Nanobody variants against a SpoIIAA-like protein

The surface this nanobody covers, on a SpoIIAA-like protein from Alphaproteobacteria, is built from helices, strands and loops. It mixes aromatic and aliphatic side chains with several charged ones.

The target sequence: MVTLQQQGGWQILRYLPPYADTDERAYLDALVEIGRYDGDFVLLTIFAGGGHLSQAGEREQALWFKATRARFAQHCKAIAIVRPGATEKMAETFRKLWPMPLTATADEAAARAFLAQHMAMT

The starting nanobody: QVQLQESGGGLVQPGGSLRLSCAASGFTIRYAAMSWVRQAPGEGREWVSSINPLDGRTYYADSVKGRFTIARDNVKNTLYLLMDSLKSDDTAVYYCARLSFLGAFDSWGQGTQVTVSS

This is the structural model for those sequences.
Amino acid sequence: MVTLQQQGGWQILRYLPPYADTDERAYLDALVEIGRYDGDFVLLTIFAGGGHLSQAGEREQALWFKATRARFAQHCKAIAIVRPGATEKMAETFRKLWPMPLTATADEAAARAFLAQHMAMT
Amino acid sequence: QVQLQESGGGLVQPGGSLRLSCAASGFTIRYAAMSWVRQAPGEGREWVSSINPLDGRTYYADSVKGRFTIARDNVKNTLYLLMDSLKSDDTAVYYCARLSFLGAFDSWGQGTQVTVSS
């Protein structure tokens, strides 16, 4: 199940069980919608780690990243990734892809506190 | 299904070299954020190296910079880590990892052991 919530400069993307055949398209559509958001935002992602993309979906995500990273650098104030087993040491890999402040954690409350801090600094 | 299989680990003396390979199936590494991560006994996972799928830029942890080289072969769908001037501190299990751009999907190999000892 994929959901996207957009509230008060927060973008909240969830990709959680139960999984369905429609999830890939929903996830890719959510990425497009986040990338088109007009204004400054923070991004909270909440994953269980069990989702999958087809080869075509992987390519679409990569093209989205290429088309979108400049707007993210300009407007996304922070990213917090919530998933099982995530640590700050693992966050280093994502920091090579994204220039804004970024954390990865298993603790949603810590992720939200991180984003709130960076949202207040805008 | 996505699979990653590392190979090329082994026992080597200090100052030696190894080439690790990671054969990927079920996805195309050209479009993926690929990384090497290692775990020494009794320690957490440590990021070693990454390659950006879009521009091919390579990144290294300070502890390996100038000694390790990450590379990929998009035709063979294989990621490499060329390790030179190995030290005892490089002893670890080395994992190949595919990460999505926002952490929604990650896949890890089972790892290959590198042991550097005299």
């Amino acid at each position: 199940m994929v959901t996207l919530q957009q509230q008060g400069g927060w973008q909240i993307l969830r990709y959680l069980p139960p999984y369905a055949d429609t999830d890939e398209r929903a996830y890719l559509d959510a990425l497009v919608e986040i990338g088109r958001y007009d204004g400054d935002f923070v991004l909270l992602t909440i994953f269980a780690g069990g989702g999958h993309l087809s080869q075509a979906g992987e390519r679409e995500q990569a093209l989205w990243f290429k088309a979108t990273r400049a707007r993210f650098a300009q407007h996304c104030k922070a990213i917090a990734i919530v998933r099982p087993g995530a640590t700050e040491k693992m966050a280093e890999t994502f920091r090579k892809l994204w220039p804004m402040p970024l954390t990865a954690t298993a603790d949603e409350a810590a992720a939200r506190a991180f984003l709130a801090q960076h949202m207040a600094m805008t | 299904q996505v699979q990653l299989q590392e190979s090329g680990g082994g026992l080597v003396q200090p100052g030696g070299s190894l080439r690790l390979s990671c054969a990927a199936s079920g996805f195309t590494i050209r479009y993926a954020a690929m990384s090497w991560v290692r775990q020494a006994p009794g320690e957490g996972r440590e990021w070693v190296s990454s390659i950006n799928p879009l521009d091919g830029r390579t990144y290294y942890a300070d502890s390996v910079k100038g000694r390790f080289t990450i590379a990929r072969d998009n035709v063979k769908n294989t990621l490499y880590l060329l390790m030179d001037s190995l030290k005892s501190d490089d002893t670890a299990v080395y994992y190949c990892a595919r990460l999505s751009f926002l952490g929604a999907f990650d896949s890890w190999g089972q790892g290959t052991q590198v042991t550097v000892s005299s």

All structures and binding effects here are predictions, and experiments might disagree. Numbering is sequential along each chain and follows no antibody scheme. Every replacement is in the nanobody, and each variant is built on and compared with the running best, initially the starting design.

We begin in CDR3 with L to T at position 102, where leucine lies against the target's L43, F47, W64 and W98. The variant ranks lower and cannot be placed reliably on the target. Threonine is probably too short and polar for these hydrophobic neighbors.

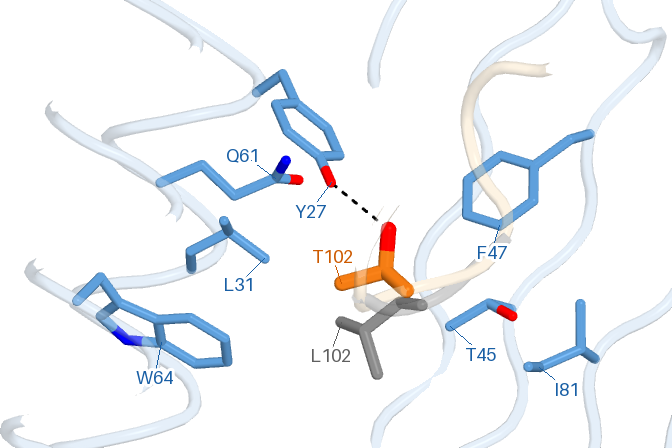
L to T at position 102 near target F47 and W64, with the old side chain gray, the new one orange and target residues blue. Only one of the repeated predictions is pictured each time, with dashes for its possible hydrogen bonds; the text follows the consensus of the predictions, so the two can differ.

In CDR2, N to K at position 52 replaces an asparagine that just grazes target L97. The ranking is essentially unchanged, so asparagine stays. Lysine rests on L97 but brings its positive charge near target R69, and the two effects may cancel.

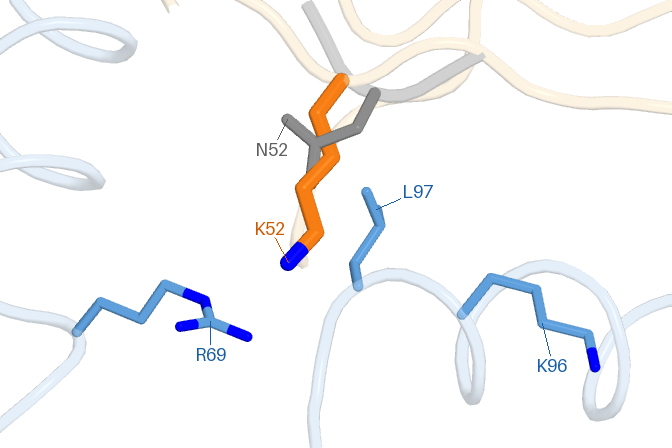
N to K at position 52, with target R69, K96 and L97.

Now take F to Y at position 27, in CDR1, with D to K at position 106, in CDR3. The phenylalanine brushes target Q55, and the aspartate forms a salt bridge with target R83. The pair is computed to be unfavorable, and its geometry is uncertain. Reversing the charge beside an arginine is the likelier cause, though neither replacement is tested alone.

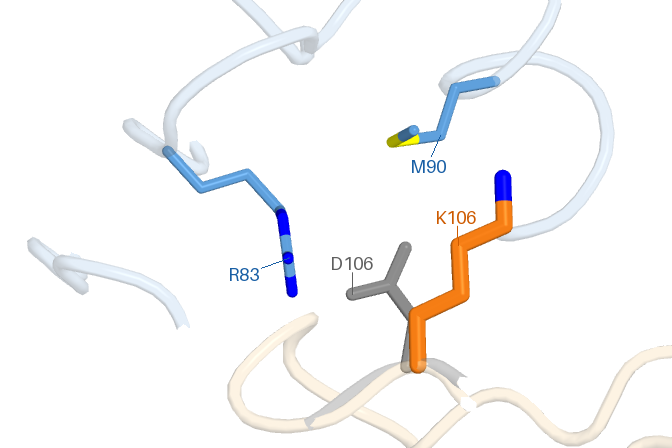
D to K at position 106, with target R83 and M90.

Within CDR3, L to I at position 99 accompanies F to Y at position 105. The leucine touches target T93 and F94, and the phenylalanine meets target Y15, Y27, G51, H52 and L53. This variant ranks worse. No dependable structure emerges, so contacts cannot explain why.

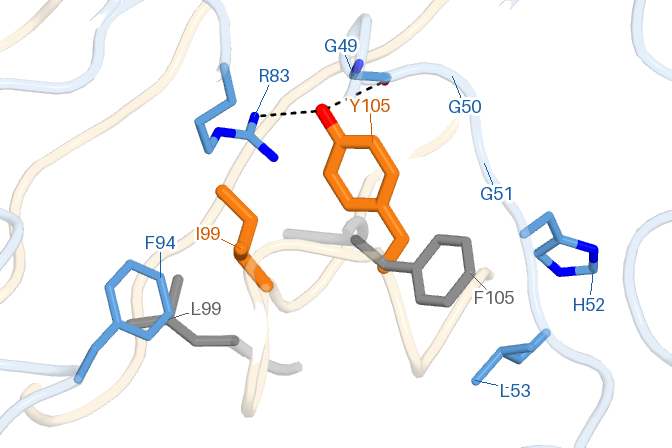
L to I at position 99 and F to Y at position 105, with target G51, H52, L53 and F94.

F to A at position 101 removes a CDR3 ring that sits against target Q61, A62, F65 and L97, while its backbone hydrogen-bonds to target W98. The replacement is predicted to weaken binding. The binding mode is unclear, but a methyl group presumably cannot fill the ring's space.

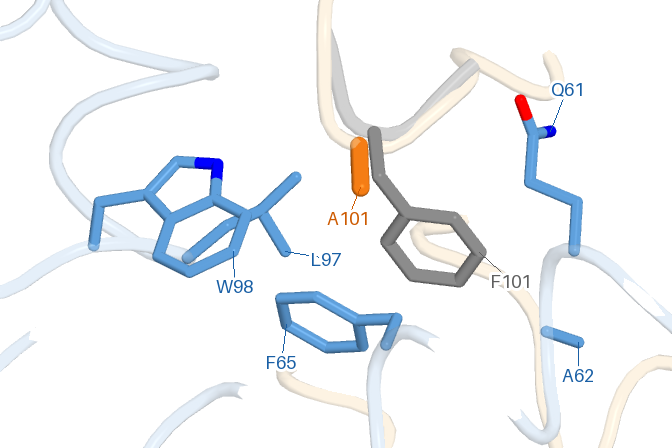
F to A at position 101, with target Q61, F65 and W98.

Next, T to I at position 28, in CDR1, comes with A to L at position 104, in CDR3. The threonine scarcely reaches target Q55, and the alanine touches target Y27 and F47. The variant ranks far higher and becomes the running best, with both replacements carried forward. Isoleucine settles against Q55, while leucine keeps alanine's partners and adds target Y15, G51 and L53. Elsewhere, binder L54 trades target F65 for L63, and binder W47 and Y59 lose target T93 and K96, respectively. Filling hydrophobic space around position 104 plausibly helps, but the gain belongs to the pair.

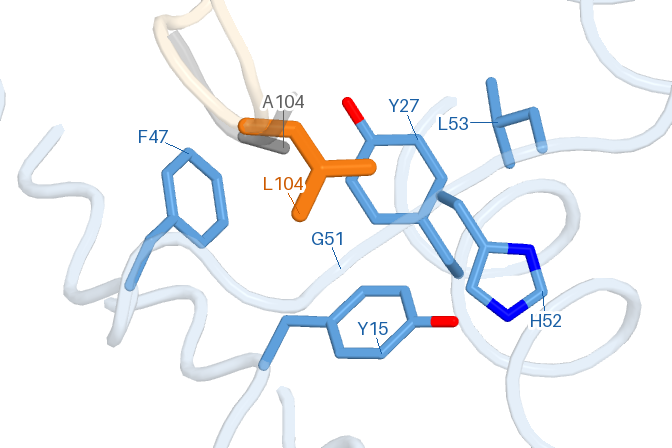
A to L at position 104, with target Y15, Y27, F47 and L53.

Consider Y to F at position 31, in CDR1, with G to S at position 103, in CDR3. The tyrosine leans on target R59 and A62, and the glycine backbone hydrogen-bonds to target R83. The result ranks far worse, with no trustworthy model of the complex. The loop may need glycine's flexibility, or the tyrosine hydroxyl may matter.

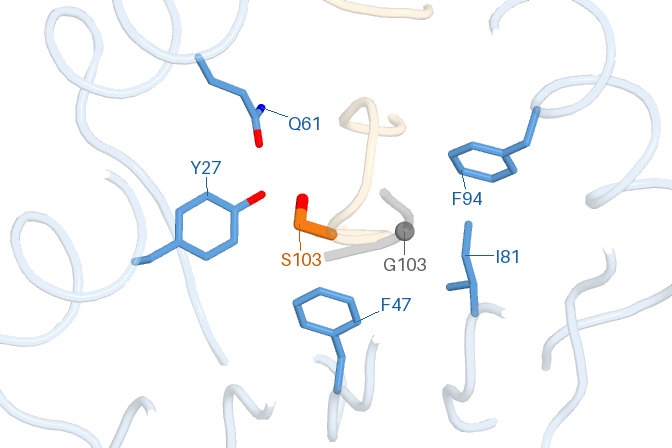
G to S at position 103, with target Y27, F47 and I81.

We return to leucine with L to S at position 102. In the running best it contacts target L43, T45, W64 and W98, with a backbone hydrogen bond to T45. The replacement is computed to be strongly unfavorable. Serine hydrogen-bonds to target Y27 and touches F47, but leucine's contacts are gone. As with threonine, a small polar group seems a poor filling for this pocket.

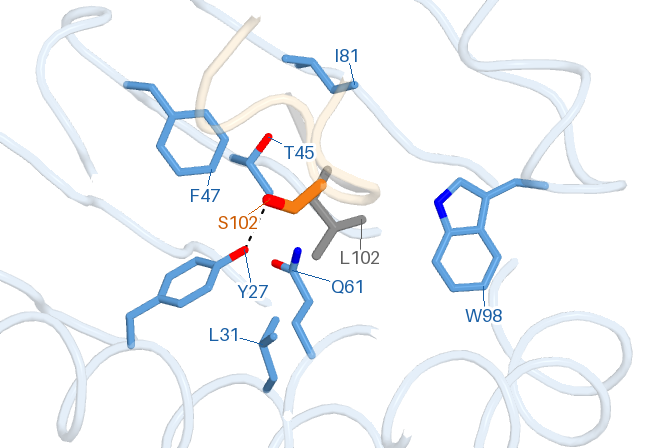
L to S at position 102, with target Y27, T45, F47 and W98.

N to K at position 52 comes up again, with the asparagine now only skimming target F65, R69 and L97. This time it ranks better, and lysine joins the running best. It lies against F65, still near the like charge of R69, and binder L102 gains target I79. Packing by lysine's long carbon chain may now outweigh the repulsion, so a replacement's value can depend on its background.

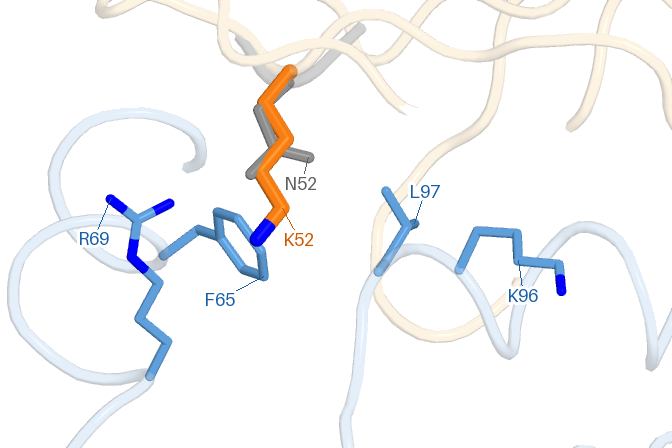
N to K at position 52, with target F65, R69 and L97.

F to W at position 101 and L to F at position 104 enlarge two CDR3 side chains. The phenylalanine currently touches target Q61, A62, F65 and W98, and the leucine target Y15, Y27, F47, G51 and L53. Together they rank far lower. Tryptophan loses A62, the new phenylalanine exchanges Y27 for target H52, and binder R45 approaches the like charge of target K89. The added bulk may shift the whole nanobody.

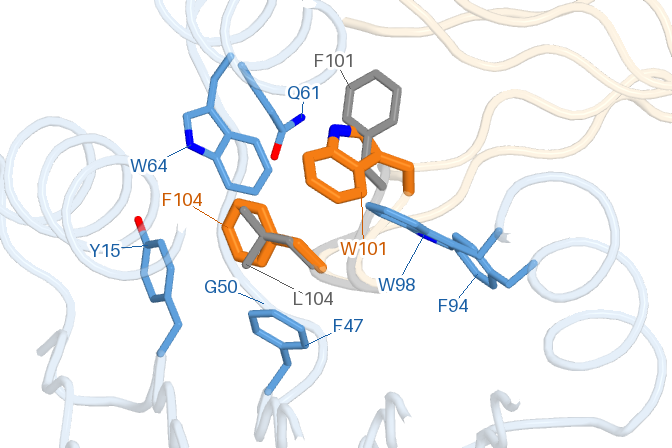
F to W at position 101 and L to F at position 104, with target Y15, F47, Q61 and W98.

Also in CDR3, S to A at position 100 is paired with F to N at position 105. The serine lightly brushes target Q61, F94 and L97, while the ring now covers target G51, H52, L53 and E58. Binding is predicted to weaken. Alanine only grazes F94, and asparagine hydrogen-bonds to the G51 backbone, which probably does not repay the lost ring packing.

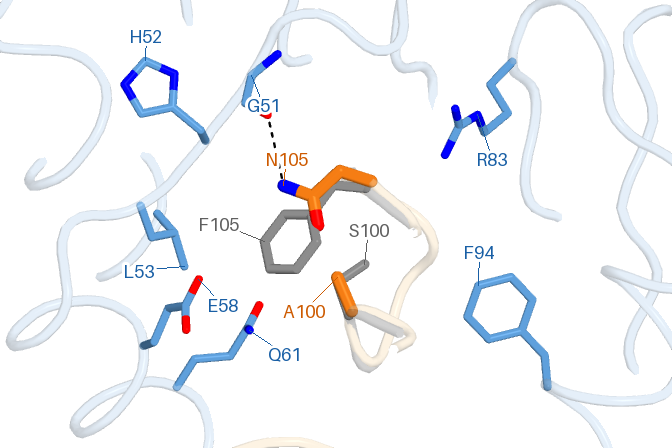
S to A at position 100 and F to N at position 105, with target G51, H52 and F94.

Another variant changes that ring, F to V at position 105, alongside S to T at position 35, a CDR1 site in faint contact with target T93. It ranks much worse. Threonine rests on T93, but valine hardly reaches target G51, H52 and R83. Losing the ring again looks costly, although its effect is not isolated.

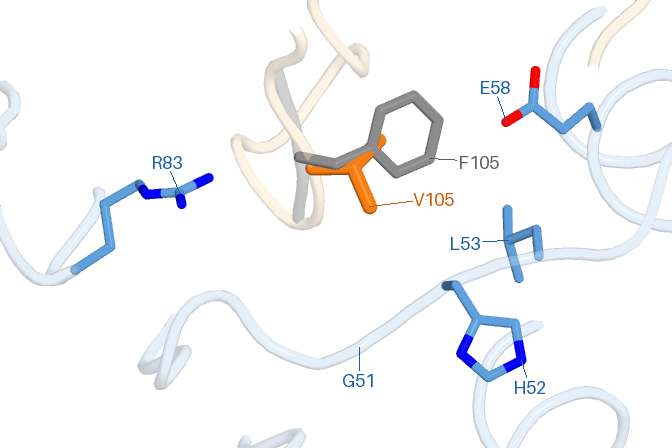
F to V at position 105, with target G51, H52, L53 and E58.

P to F at position 53 replaces a CDR2 proline that sits on target A62. This is computed to be highly unfavorable. The ring touches both A62 and target F65, but binder K52, L54 and L102 lose target F65, L63 and I79, respectively. Proline's compact, rigid shape may hold its neighbors in place.

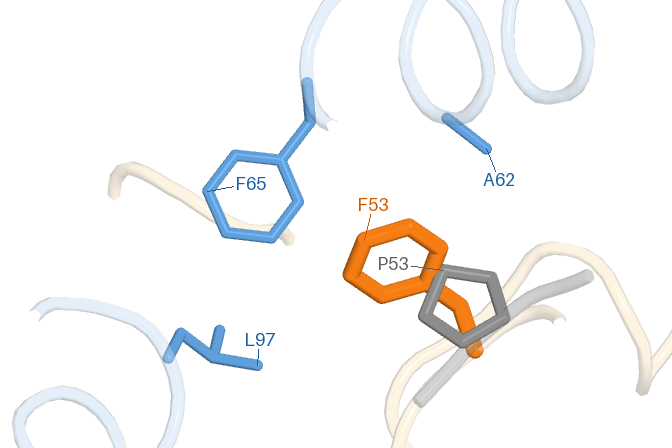
P to F at position 53, with target A62, F65 and L97.

Here is L to F at position 104 alone, where leucine spans target Y15, Y27, F47, G51 and L53. The variant ranks far lower. Phenylalanine retains only Y27 and F47, and binder F105 loses target E58. A flat, rigid ring apparently fits this space less well than leucine's forked tip.

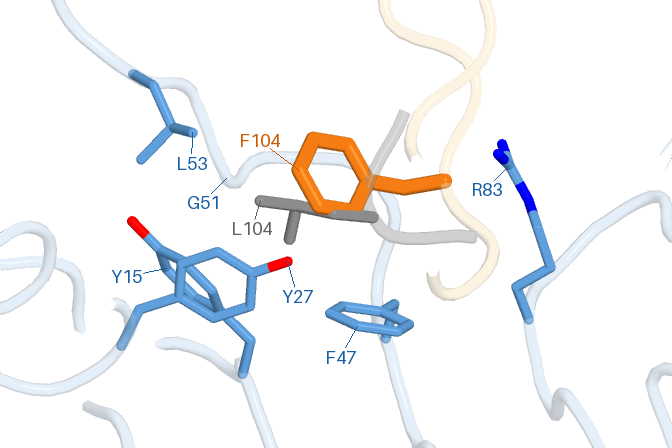
L to F at position 104, with target Y15, Y27, F47 and L53.

In CDR1, I to Q at position 28 and Y to H at position 31 alter residues lying against target Q55 and R59, respectively. The pair ranks worse. Glutamine hydrogen-bonds to Q55, and histidine still touches R59. Reduced nonpolar packing could be responsible, but the contacts offer little explanation.

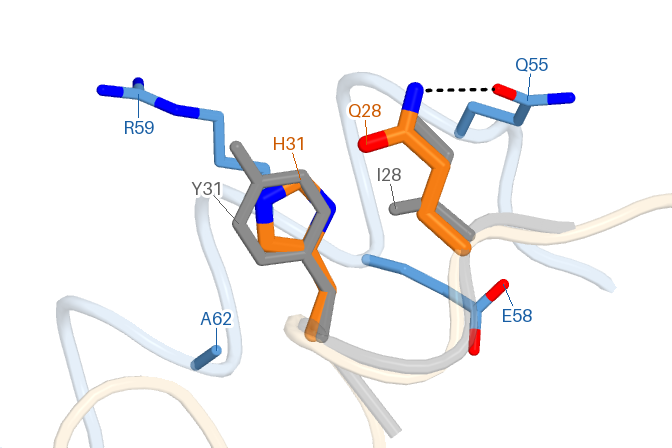
I to Q at position 28 and Y to H at position 31, with target Q55 and R59.

L to T at position 104 puts a polar group where leucine meets target Y15, Y27, F47, G51 and L53. It is predicted to weaken binding greatly. Threonine keeps Y15 and F47 and hydrogen-bonds to Y27, but loses G51 and L53. Hydrophobic reach seems worth more here than a hydrogen bond.

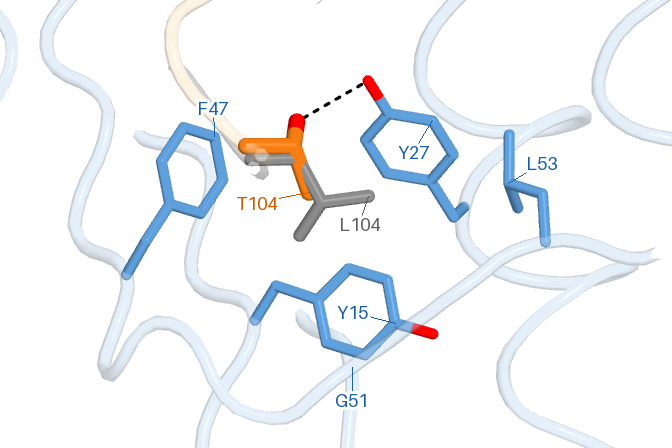
L to T at position 104, with target Y15, Y27 and F47.

L to N at position 99 comes with F to Y at position 101. The leucine rests on target T93 and F94, the phenylalanine on target Q61, A62, F65 and W98. This combination ranks much lower. Asparagine hydrogen-bonds to T93 and keeps F94, while tyrosine shifts its packing from W98 to target L97 and preserves the backbone hydrogen bond. Burying either new polar group may be costly.

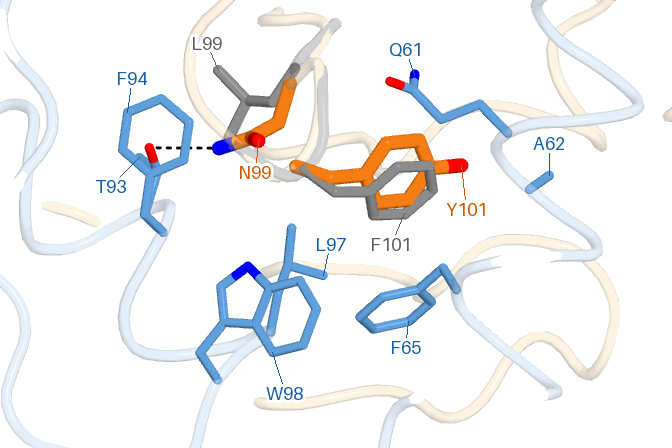
L to N at position 99 and F to Y at position 101, with target F65, T93, F94 and W98.

Y to R at position 31 replaces the tyrosine lying along target R59. The change is computed to be very unfavorable, and the nanobody's placement becomes uncertain. Repulsion between the two arginines is a reasonable guess.

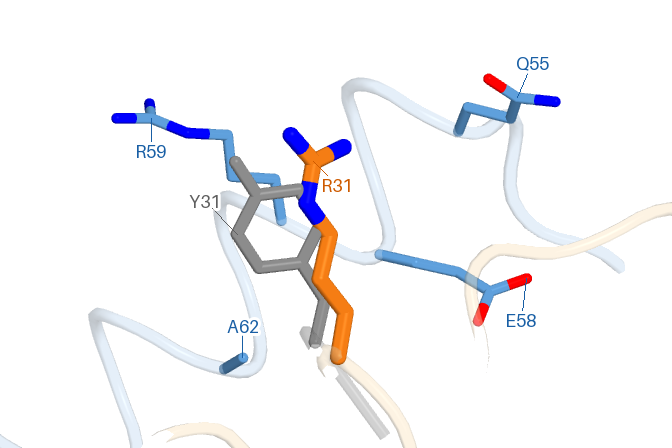
Y to R at position 31, with target E58, R59 and A62.

I to S at position 28 and L to V at position 104 shorten the side chain on target Q55 and the one among target Y15, Y27, F47, G51 and L53. The variant ranks far worse. Serine makes only glancing contact with Q55, valine misses L53, and several CDR2 contacts disappear. Either shortening could loosen the fit.

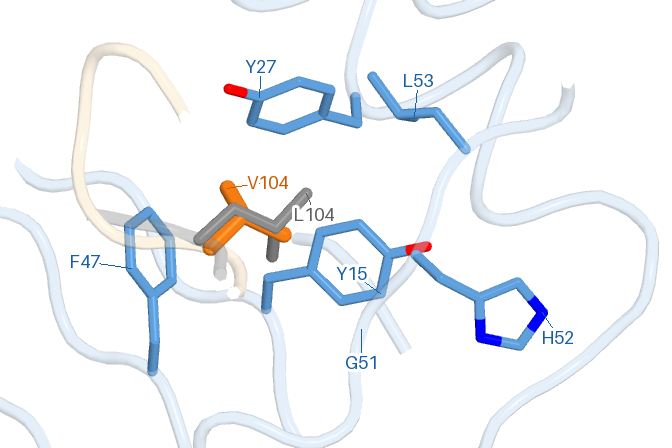
L to V at position 104, with target Y15, Y27, F47 and L53.

The overall best carries T to I at position 28, N to K at position 52 and A to L at position 104. It ranks far higher than the start, and its interface is predicted with moderate confidence.

Its sequence: QVQLQESGGGLVQPGGSLRLSCAASGFIIRYAAMSWVRQAPGEGREWVSSIKPLDGRTYYADSVKGRFTIARDNVKNTLYLLMDSLKSDDTAVYYCARLSFLGLFDSWGQGTQVTVSS

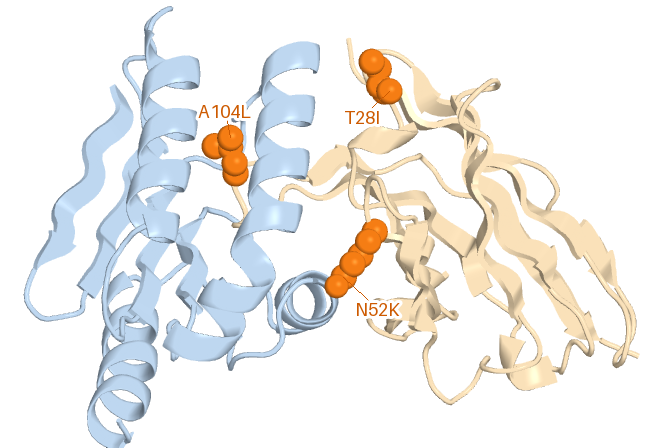
The whole final complex, with the target pale blue, the nanobody pale orange and the side chains that differ from the start as orange spheres.

So what does this target want? The predictions favor a hydrophobic CDR3 of well-matched shape. Single replacements support phenylalanine at 101 against the target's helical Q61, A62 and F65, leucine at 102 beside target W64 and W98, and leucine at 104 reaching from target Y27 to L53. Paired replacements suggest, less firmly, keeping leucine at 99, glycine at 103, phenylalanine at 105 and aspartate at 106 opposite target R83.

Around that core, the predictions favor isoleucine at 28, though it is never tested alone, tyrosine at 31, proline at 53 and, in the later background, lysine at 52. They disfavor small or polar side chains in the hydrophobic core, even when a hydrogen bond forms, aromatic rings at 53 and 104, and positive charge at 31 and probably at 106.